Engineer: What is the target?

Analyst: A head-tail adaptor protein from Parvularcula, or possibly one domain of it. The binding site spans several strands and loops.

Engineer: The target sequence is MIGELRDEIEILRPHRIVDEGGGYSFGYQSLGTVAARAERKRAARDRTFGAEQLRSRKSFLIRSRDDLIFEMRIVERGQTYRITDIQDQDQTGRFALIEGEEIMQ

The starting binder, a nanobody, is QVQLQESGGGLVQAGGSLRLSCKASGITFSKFATTWYRQAPGKERELVALIFIDGDSMTVDSVKGRFTISRDNVQNTVYLEMNNLKPEDTAVYYCNAERGRGFENYWGQGTQVTVSS

Modelled complex:
Amino acid sequence: MIGELRDEIEILRPHRIVDEGGGYSFGYQSLGTVAARAERKRAARDRTFGAEQLRSRKSFLIRSRDDLIFEMRIVERGQTYRITDIQDQDQTGRFALIEGEEIMQ
Amino acid sequence: QVQLQESGGGLVQAGGSLRLSCKASGITFSKFATTWYRQAPGKERELVALIFIDGDSMTVDSVKGRFTISRDNVQNTVYLEMNNLKPEDTAVYYCNAERGRGFENYWGQGTQVTVSS
């Protein structure tokens, strides 16, 4: 299992972005890069006026970490994914299987 | 059995304040990230505020400066302080707790907040 974590992802967490007006706004902070196994899933087809769009879906297997939540984002190969599911991959709590769907635009 | 119970909602005049509480049984909030969501009639449920396991917290831009999330580990309760309430804050407010390994995700039943103009 661990020897198959040959991909790399960046994990983003919701975070306050300090603005120049003396306040802050909603944004994302990088928690760094972790080893992963990224696998493409069956894409969802979207039909928009005059065009079809495929939204990429991937799974990301990583070592478990205590701070994973659905509001985070995954960046892999320059694409950003929203988390749609998080599972205990082998029921031991050692690995998390994250399902992600590409954020369009 | 895990249960999250929201309370503190009600009817309030615009400009007023409320404090929502989310009390947990069956889990310890200090080990969970906790999020307040709200859902207005006919609208999608939306994020309002969250507090992470490490105690860092944030609010979305539409409520910044007016809402504050906090956690009391002794009382095992998460709060949402809502000040300067506006009619557009009218919604059912839901408490959600997630354990960071992603294997636990719990929701409360919600509490109604109604802000009259």

Numbering is sequential along each chain, not by an antibody scheme. How do they meet?

Analyst: The binder's CDR2 and framework cover target Arg13 to Arg16, Tyr24 to Phe26, Ile69 and Glu71. CDR3 follows the target loop from Ser64 to Phe70 and reaches Gln87, Asp88 and Ala96. All structures and binding effects here are computed predictions, not experimental findings.

Engineer: Each round mutates the best binder so far, the reference. First come Phe52 to Asp and Thr59 to Phe, in CDR2. Phe52 rests against target Arg13, Pro14 and Ile69, while Thr59 grazes target Phe26. Is predicted binding left intact?

Analyst: No, predicted binding is badly impaired, and no reliable complex emerges. Putting a charge against proline and isoleucine is a plausible cause, but either mutation could contribute.

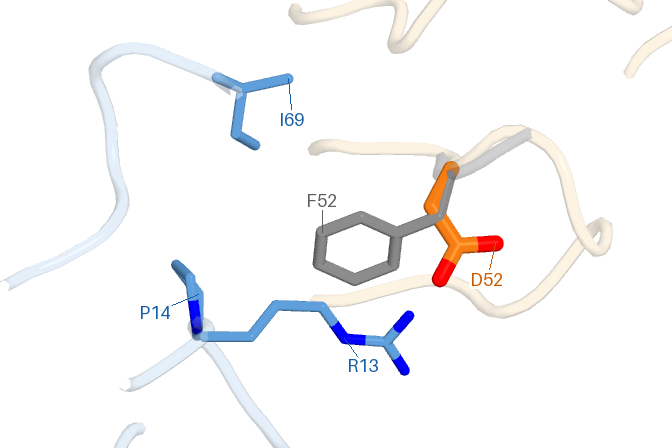
Phe52 to Asp overlaid on the reference pose near target Arg13, Pro14 and Ile69, with the old side chain gray, the new one orange and target residues blue. The close-ups each come from a single predicted structure, whose polar contacts are dashed; the description keeps to bonds found in a majority of the models.

Engineer: Say whether Gly102 to Ser with Phe103 to Leu raises predicted binding. In CDR3, Gly102 brushes target Leu68 and Ile86, and Phe103 contacts target Gln87, Asp88, Gly93 and Ala96.

Analyst: It doesn't; predicted binding is about flat, so the reference stays. Ser102 finds no lasting partner. Leu103 lies against target Ile86, Gln87 and Asp88, apparently an adequate hydrophobic substitute.

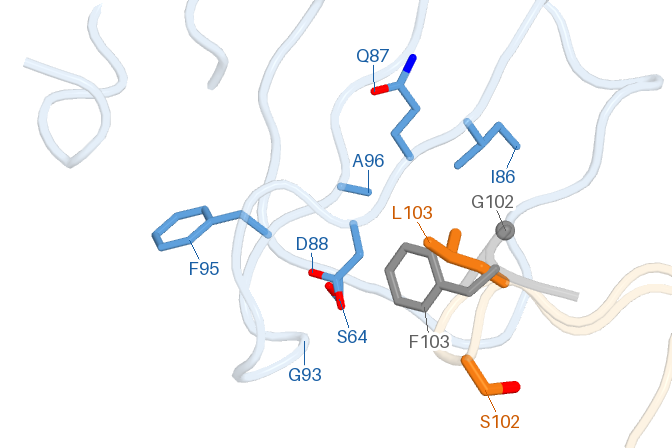
Gly102 to Ser and Phe103 to Leu, with target Ile86, Gln87, Asp88 and Ala96.

Engineer: Met58 in CDR2 touches target Pro14, His15, Arg16 and Phe26. Would Met58 to Val be expected to raise or lower binding?

Analyst: Raise it, the predictions say, and this becomes the reference. Valine keeps the same partners, and binder Ala33 now meets target Ile69. A shorter, less flexible side chain may let the surfaces settle closer.

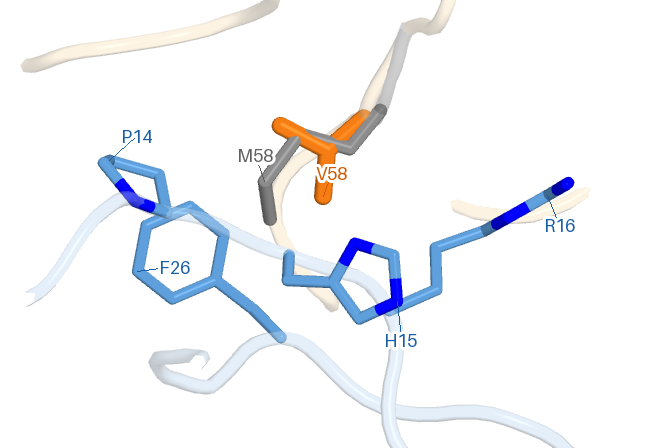
Met58 to Val, with target Pro14, His15, Arg16 and Phe26.

Engineer: Does Phe52 to Arg, replacing the ring against target Arg13, Pro14 and Ile69, make a better binder in the prediction?

Analyst: No, a far worse one is predicted, with no dependable placement. Arginine probably suits the nonpolar patch poorly and repels target Arg13.

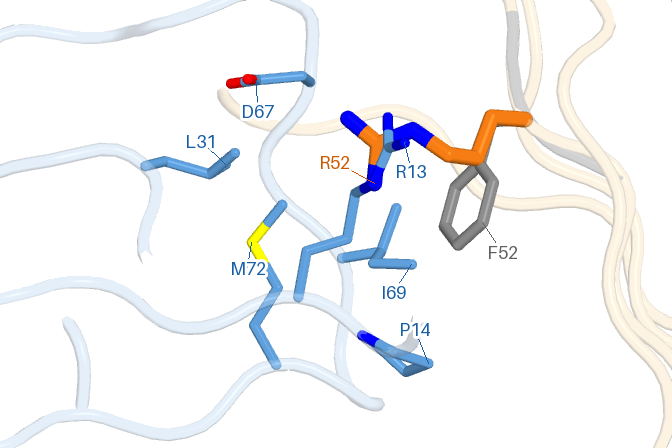
Phe52 to Arg overlaid on the reference pose, with target Arg13, Pro14 and Ile69.

Engineer: Next are Glu98 to Ile and Phe103 to Tyr. Glu98, in CDR3, lies against target Ile69 and Phe70 and hydrogen-bonds to the latter's backbone. Phe103 touches target Ile86 to Asp88 and Ala96. Is this binder expected to be weaker?

Analyst: Yes, it is predicted to be weaker. Tyr103 adds hydrogen bonds to target Ser64 and the Phe95 backbone. Ile98 keeps the packing but loses the hydrogen bond, and binder Gly100 loses its backbone bond to target Leu68. The losses may outweigh the gains, though neither mutation is isolated.

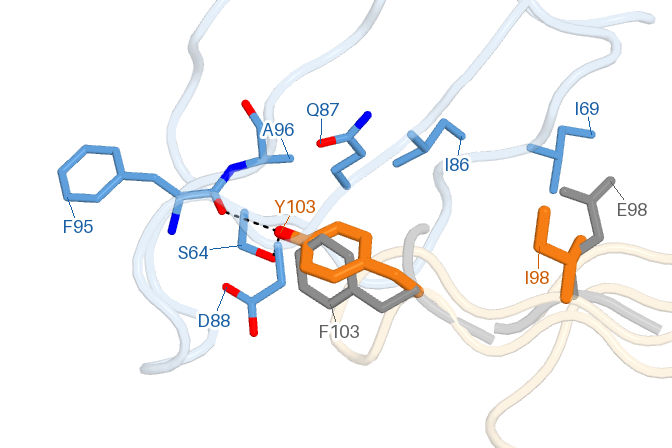
Glu98 to Ile and Phe103 to Tyr, with target Ser64, Ile69, Ile86 and Phe95.

Engineer: Asp56, in CDR2, forms a salt bridge with target Arg13. Arg101, in CDR3, forms one with target Asp66, touches Ser64 and bonds backbone to backbone with Arg65. Does modelled binding survive Asp56 to Gln with Arg101 to Asp?

Analyst: No, predicted binding falls sharply, leaving no credible arrangement. Both side chains give up their ion pairs, and Asp101 would likely repel target Asp66.

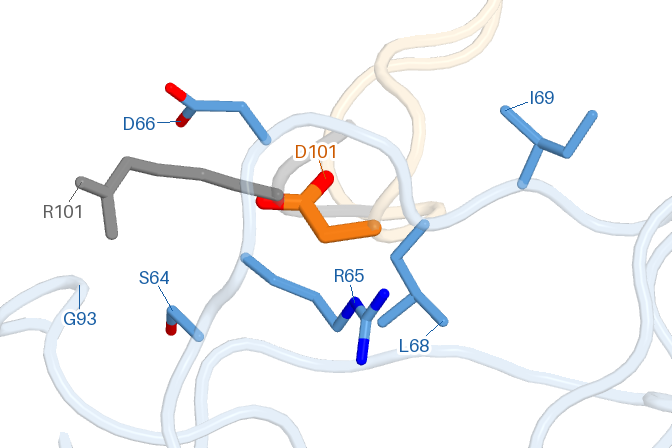
Arg101 to Asp overlaid on the reference pose, with target Ser64, Arg65 and Asp66.

Engineer: Say whether Phe52 to Asn, at that patch of target Arg13, Pro14 and Ile69, raises computed binding.

Analyst: It doesn't; it greatly lowers predicted binding. Asn52 touches target Arg13 and hydrogen-bonds to the Pro14 backbone, but loses Ile69. The binder moves, and its Val60 and Asp61 let go of target Phe26. Even a neutral polar group seems unable to replace the ring's broad surface.

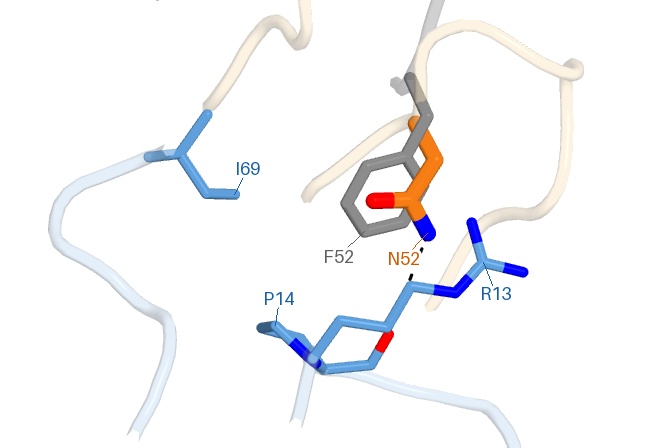
Phe52 to Asn, with target Arg13, Pro14 and Ile69.

Engineer: Take Arg101 to Gly with Gly102 to Arg. Arg101 engages target Ser64, Arg65 and Asp66, while Gly102 has no consistent partner. Would predicted binding rise or fall?

Analyst: It is expected to rise, and the pair joins Val58 in the reference. Arg102 takes over the salt bridge to target Asp66, while Gly101 hydrogen-bonds through its backbone to target Ser64 and Arg65. Binder Arg99 also reaches Asp66. Glycine may ease the turn while the charge stays available, but the credit belongs to the pair.

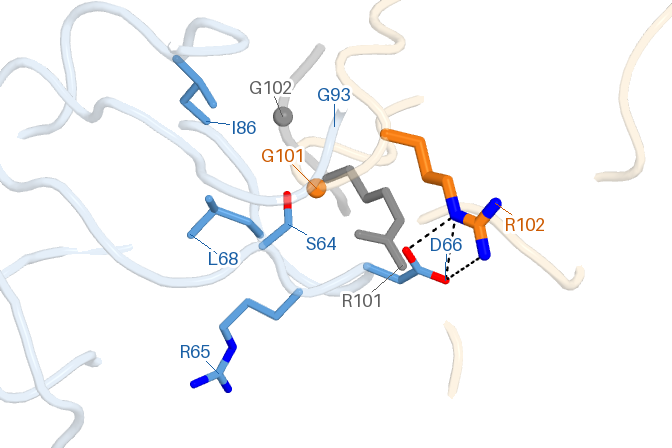
Arg101 to Gly and Gly102 to Arg, with target Ser64, Arg65 and Asp66.

Engineer: Are Asp56 to Gln and Ser57 to Pro expected to make a better binder? Asp56 now bonds to target Arg13 and His15, and Ser57 skims target Arg16.

Analyst: No, it is predicted to be about the same, and neither is kept. Gln56 only grazes target Arg13, and Pro57 has no regular contact. That salt bridge appears dispensable, which points toward Asp101 as the trouble in the earlier Gln56 round.

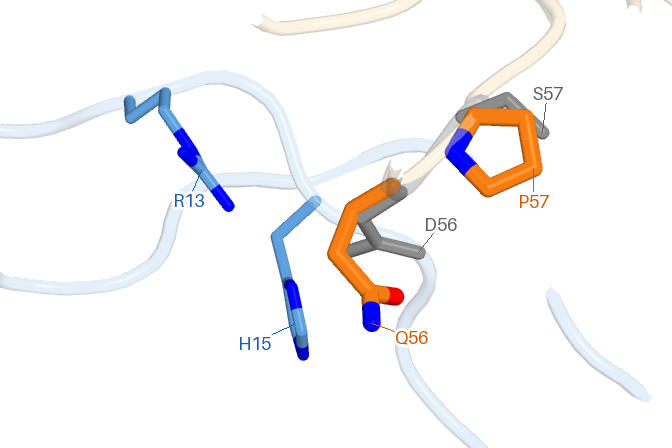
Asp56 to Gln and Ser57 to Pro, with target Arg13 and His15.

Engineer: Gly100 in CDR3 shares a backbone hydrogen bond with target Leu68. Is Gly100 to Asp expected to weaken the binder?

Analyst: Yes, greatly, in the prediction. That bond disappears, and Asp100 only brushes target Arg65 to Leu68. Binder Asp54 also loses its salt bridge to target Arg13. A side chain probably obstructs the close backbone approach, and this one brings negative charge near target Asp66 and Asp67.

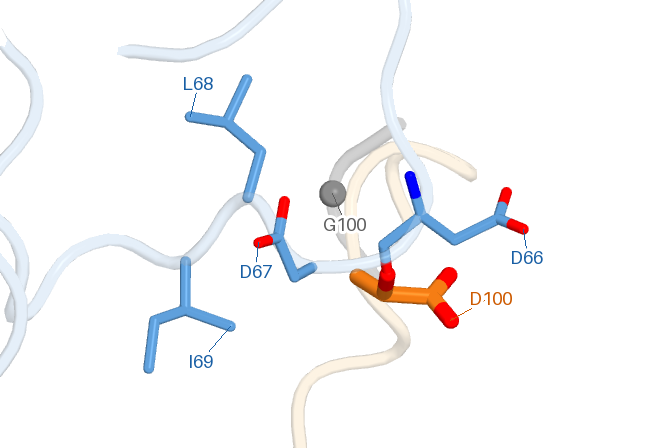
Gly100 to Asp, with target Asp66, Asp67, Leu68 and Ile69.

Engineer: Is modelled binding intact with Thr59 to Leu plus Gly100 to Asp? Thr59 lightly touches target Tyr24 and Phe26, and Gly100 has its bond to target Leu68.

Analyst: No, predicted binding is again severely impaired. Leu59 remains peripheral, while Asp100 leans on target Leu68 without the hydrogen bond. Asp100 alone causes a large predicted drop, and leucine offers no evident rescue.

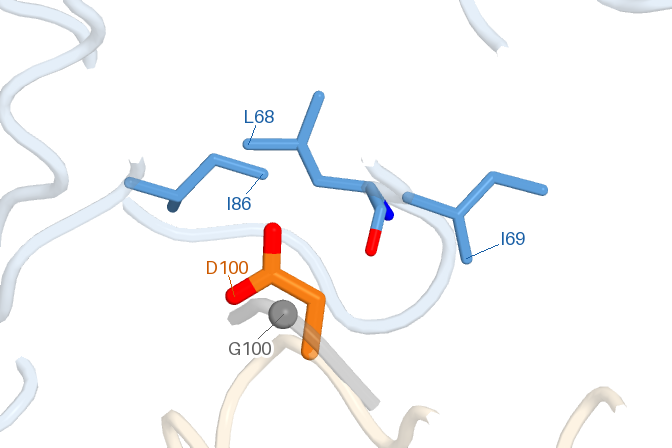
Gly100 to Asp, with target Leu68, Ile69 and Ile86.

Engineer: Say whether Glu98 to Thr raises computed binding. The glutamate contacts target Ile69 and bonds to the Phe70 backbone.

Analyst: It doesn't; it lowers predicted binding, despite some new contacts elsewhere. Threonine still touches both residues but, like isoleucine, lacks the hydrogen bond. The position likely needs a polar group with enough reach.

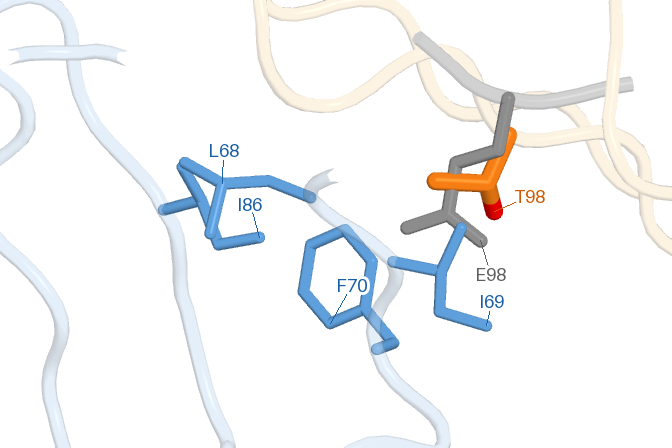
Glu98 to Thr, with target Leu68, Ile69 and Phe70.

Engineer: Would Phe52 to Leu with Asn105 to Asp be expected to raise or lower binding? Phe52 covers target Arg13, Pro14 and Ile69, and Asn105 in CDR3 grazes target Phe70.

Analyst: Lower it, according to the prediction. Leu52 retains only Arg13, Asp105 stays marginal, and binder Arg102 loses its salt bridge to target Asp66. Leucine may be too small to span the patch, although Asp105 could share the blame.

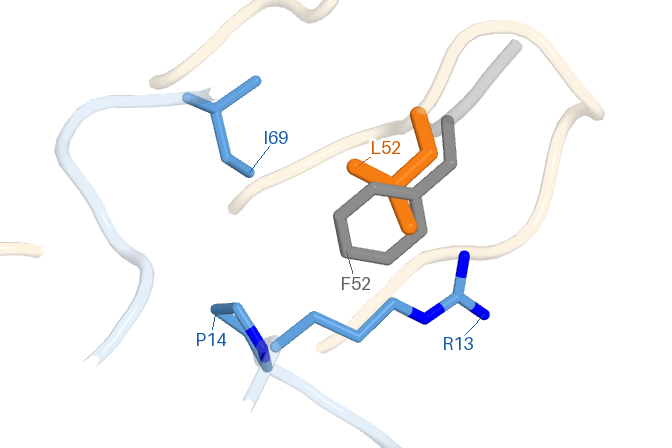
Phe52 to Leu, with target Arg13, Pro14 and Ile69.

Engineer: Leu50 in CDR2 sits against target Pro14 and Glu71. Is Leu50 to Trp expected to make a better binder?

Analyst: No, a much worse one in the prediction. Tryptophan additionally reaches target Phe26, but binder Tyr37, Leu47 and Val58 lose packing against target Glu71, Phe26 and Pro14 respectively. Its bulk seems to push its neighbours off the surface.

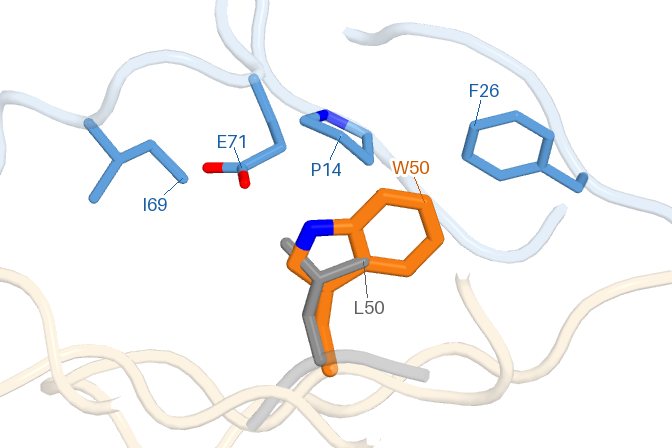
Leu50 to Trp, with target Pro14, Phe26 and Glu71.

Engineer: Phe103 now contacts target Ile86 to Asp88, Gly93 and Ala96. Does Phe103 to Ile weaken modelled binding?

Analyst: Yes, the predicted loss is large. Ile103 only skims target Asp85 and Ile86, and the binder repositions, losing contacts with target Glu71. Leucine was tolerated in an earlier pair, so branching next to the backbone may be the problem, though the surrounding loop has also changed.

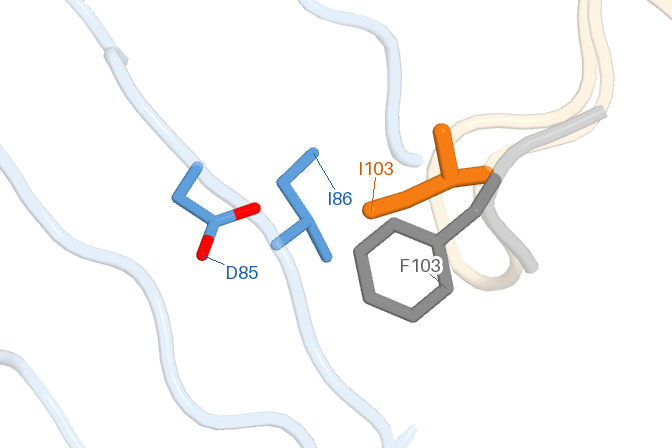
Phe103 to Ile near target Asp85 and Ile86, with the earlier binder overlaid on the new pose.

Engineer: Val58 touches target Pro14 to Arg16 and Phe26, and Glu98 holds target Ile69 and Phe70. Do Val58 to Asp and Glu98 to Trp leave computed binding intact?

Analyst: No, predicted binding drops steeply, with no trustworthy complex. Aspartate would put charge into a largely nonpolar contact, and tryptophan probably cannot reproduce glutamate's hydrogen bond. Their effects cannot be separated.

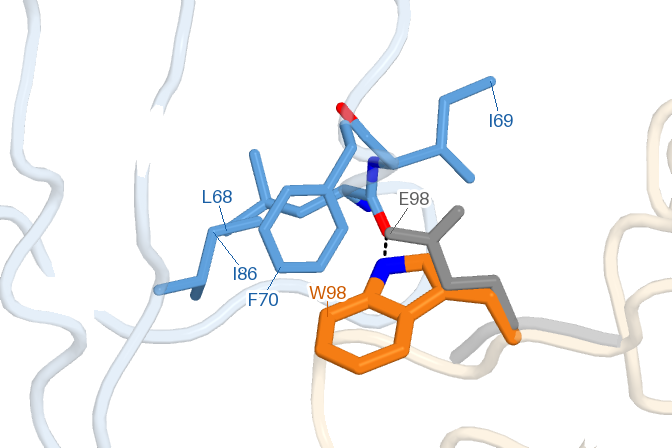
Glu98 to Trp, with target Leu68, Ile69 and Phe70.

Engineer: Which design is best overall?

Analyst: The one carrying Met58 to Val, Arg101 to Gly and Gly102 to Arg. It is predicted to bind far better than the start, with a confidently modelled interface. Its sequence is QVQLQESGGGLVQAGGSLRLSCKASGITFSKFATTWYRQAPGKERELVALIFIDGDSVTVDSVKGRFTISRDNVQNTVYLEMNNLKPEDTAVYYCNAERGGRFENYWGQGTQVTVSS

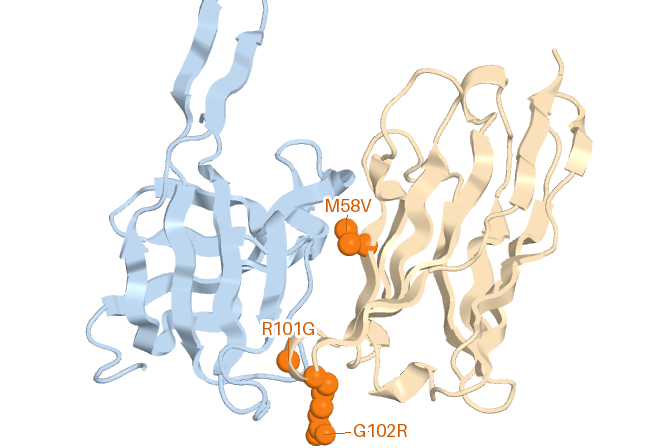
The final complex, with the target pale blue, the binder pale orange and side chains that differ from the start as orange spheres.

Engineer: What does this target want from a binder?

Analyst: Around target Pro14, Phe26 and Ile69, the predictions favor well-fitted hydrophobic side chains: binder Leu50, aromatic Phe52 and compact Val58. The binder's framework supports them, with Tyr37 on target Glu71 and Leu47 and Val60 on target Phe26.

In CDR3, they favor Glu98 reaching the target Phe70 backbone, Gly100 and Gly101 bonding to the target loop, Arg102 pairing with target Asp66, and Phe103 against target Ile86 to Asp88. Binder positions 56 and 57 look more forgiving.

They argue against polar or charged residues at binder position 52, tryptophan at 50, losing the hydrogen bond at 98, aspartate at 100 and probably 101, and isoleucine at 103.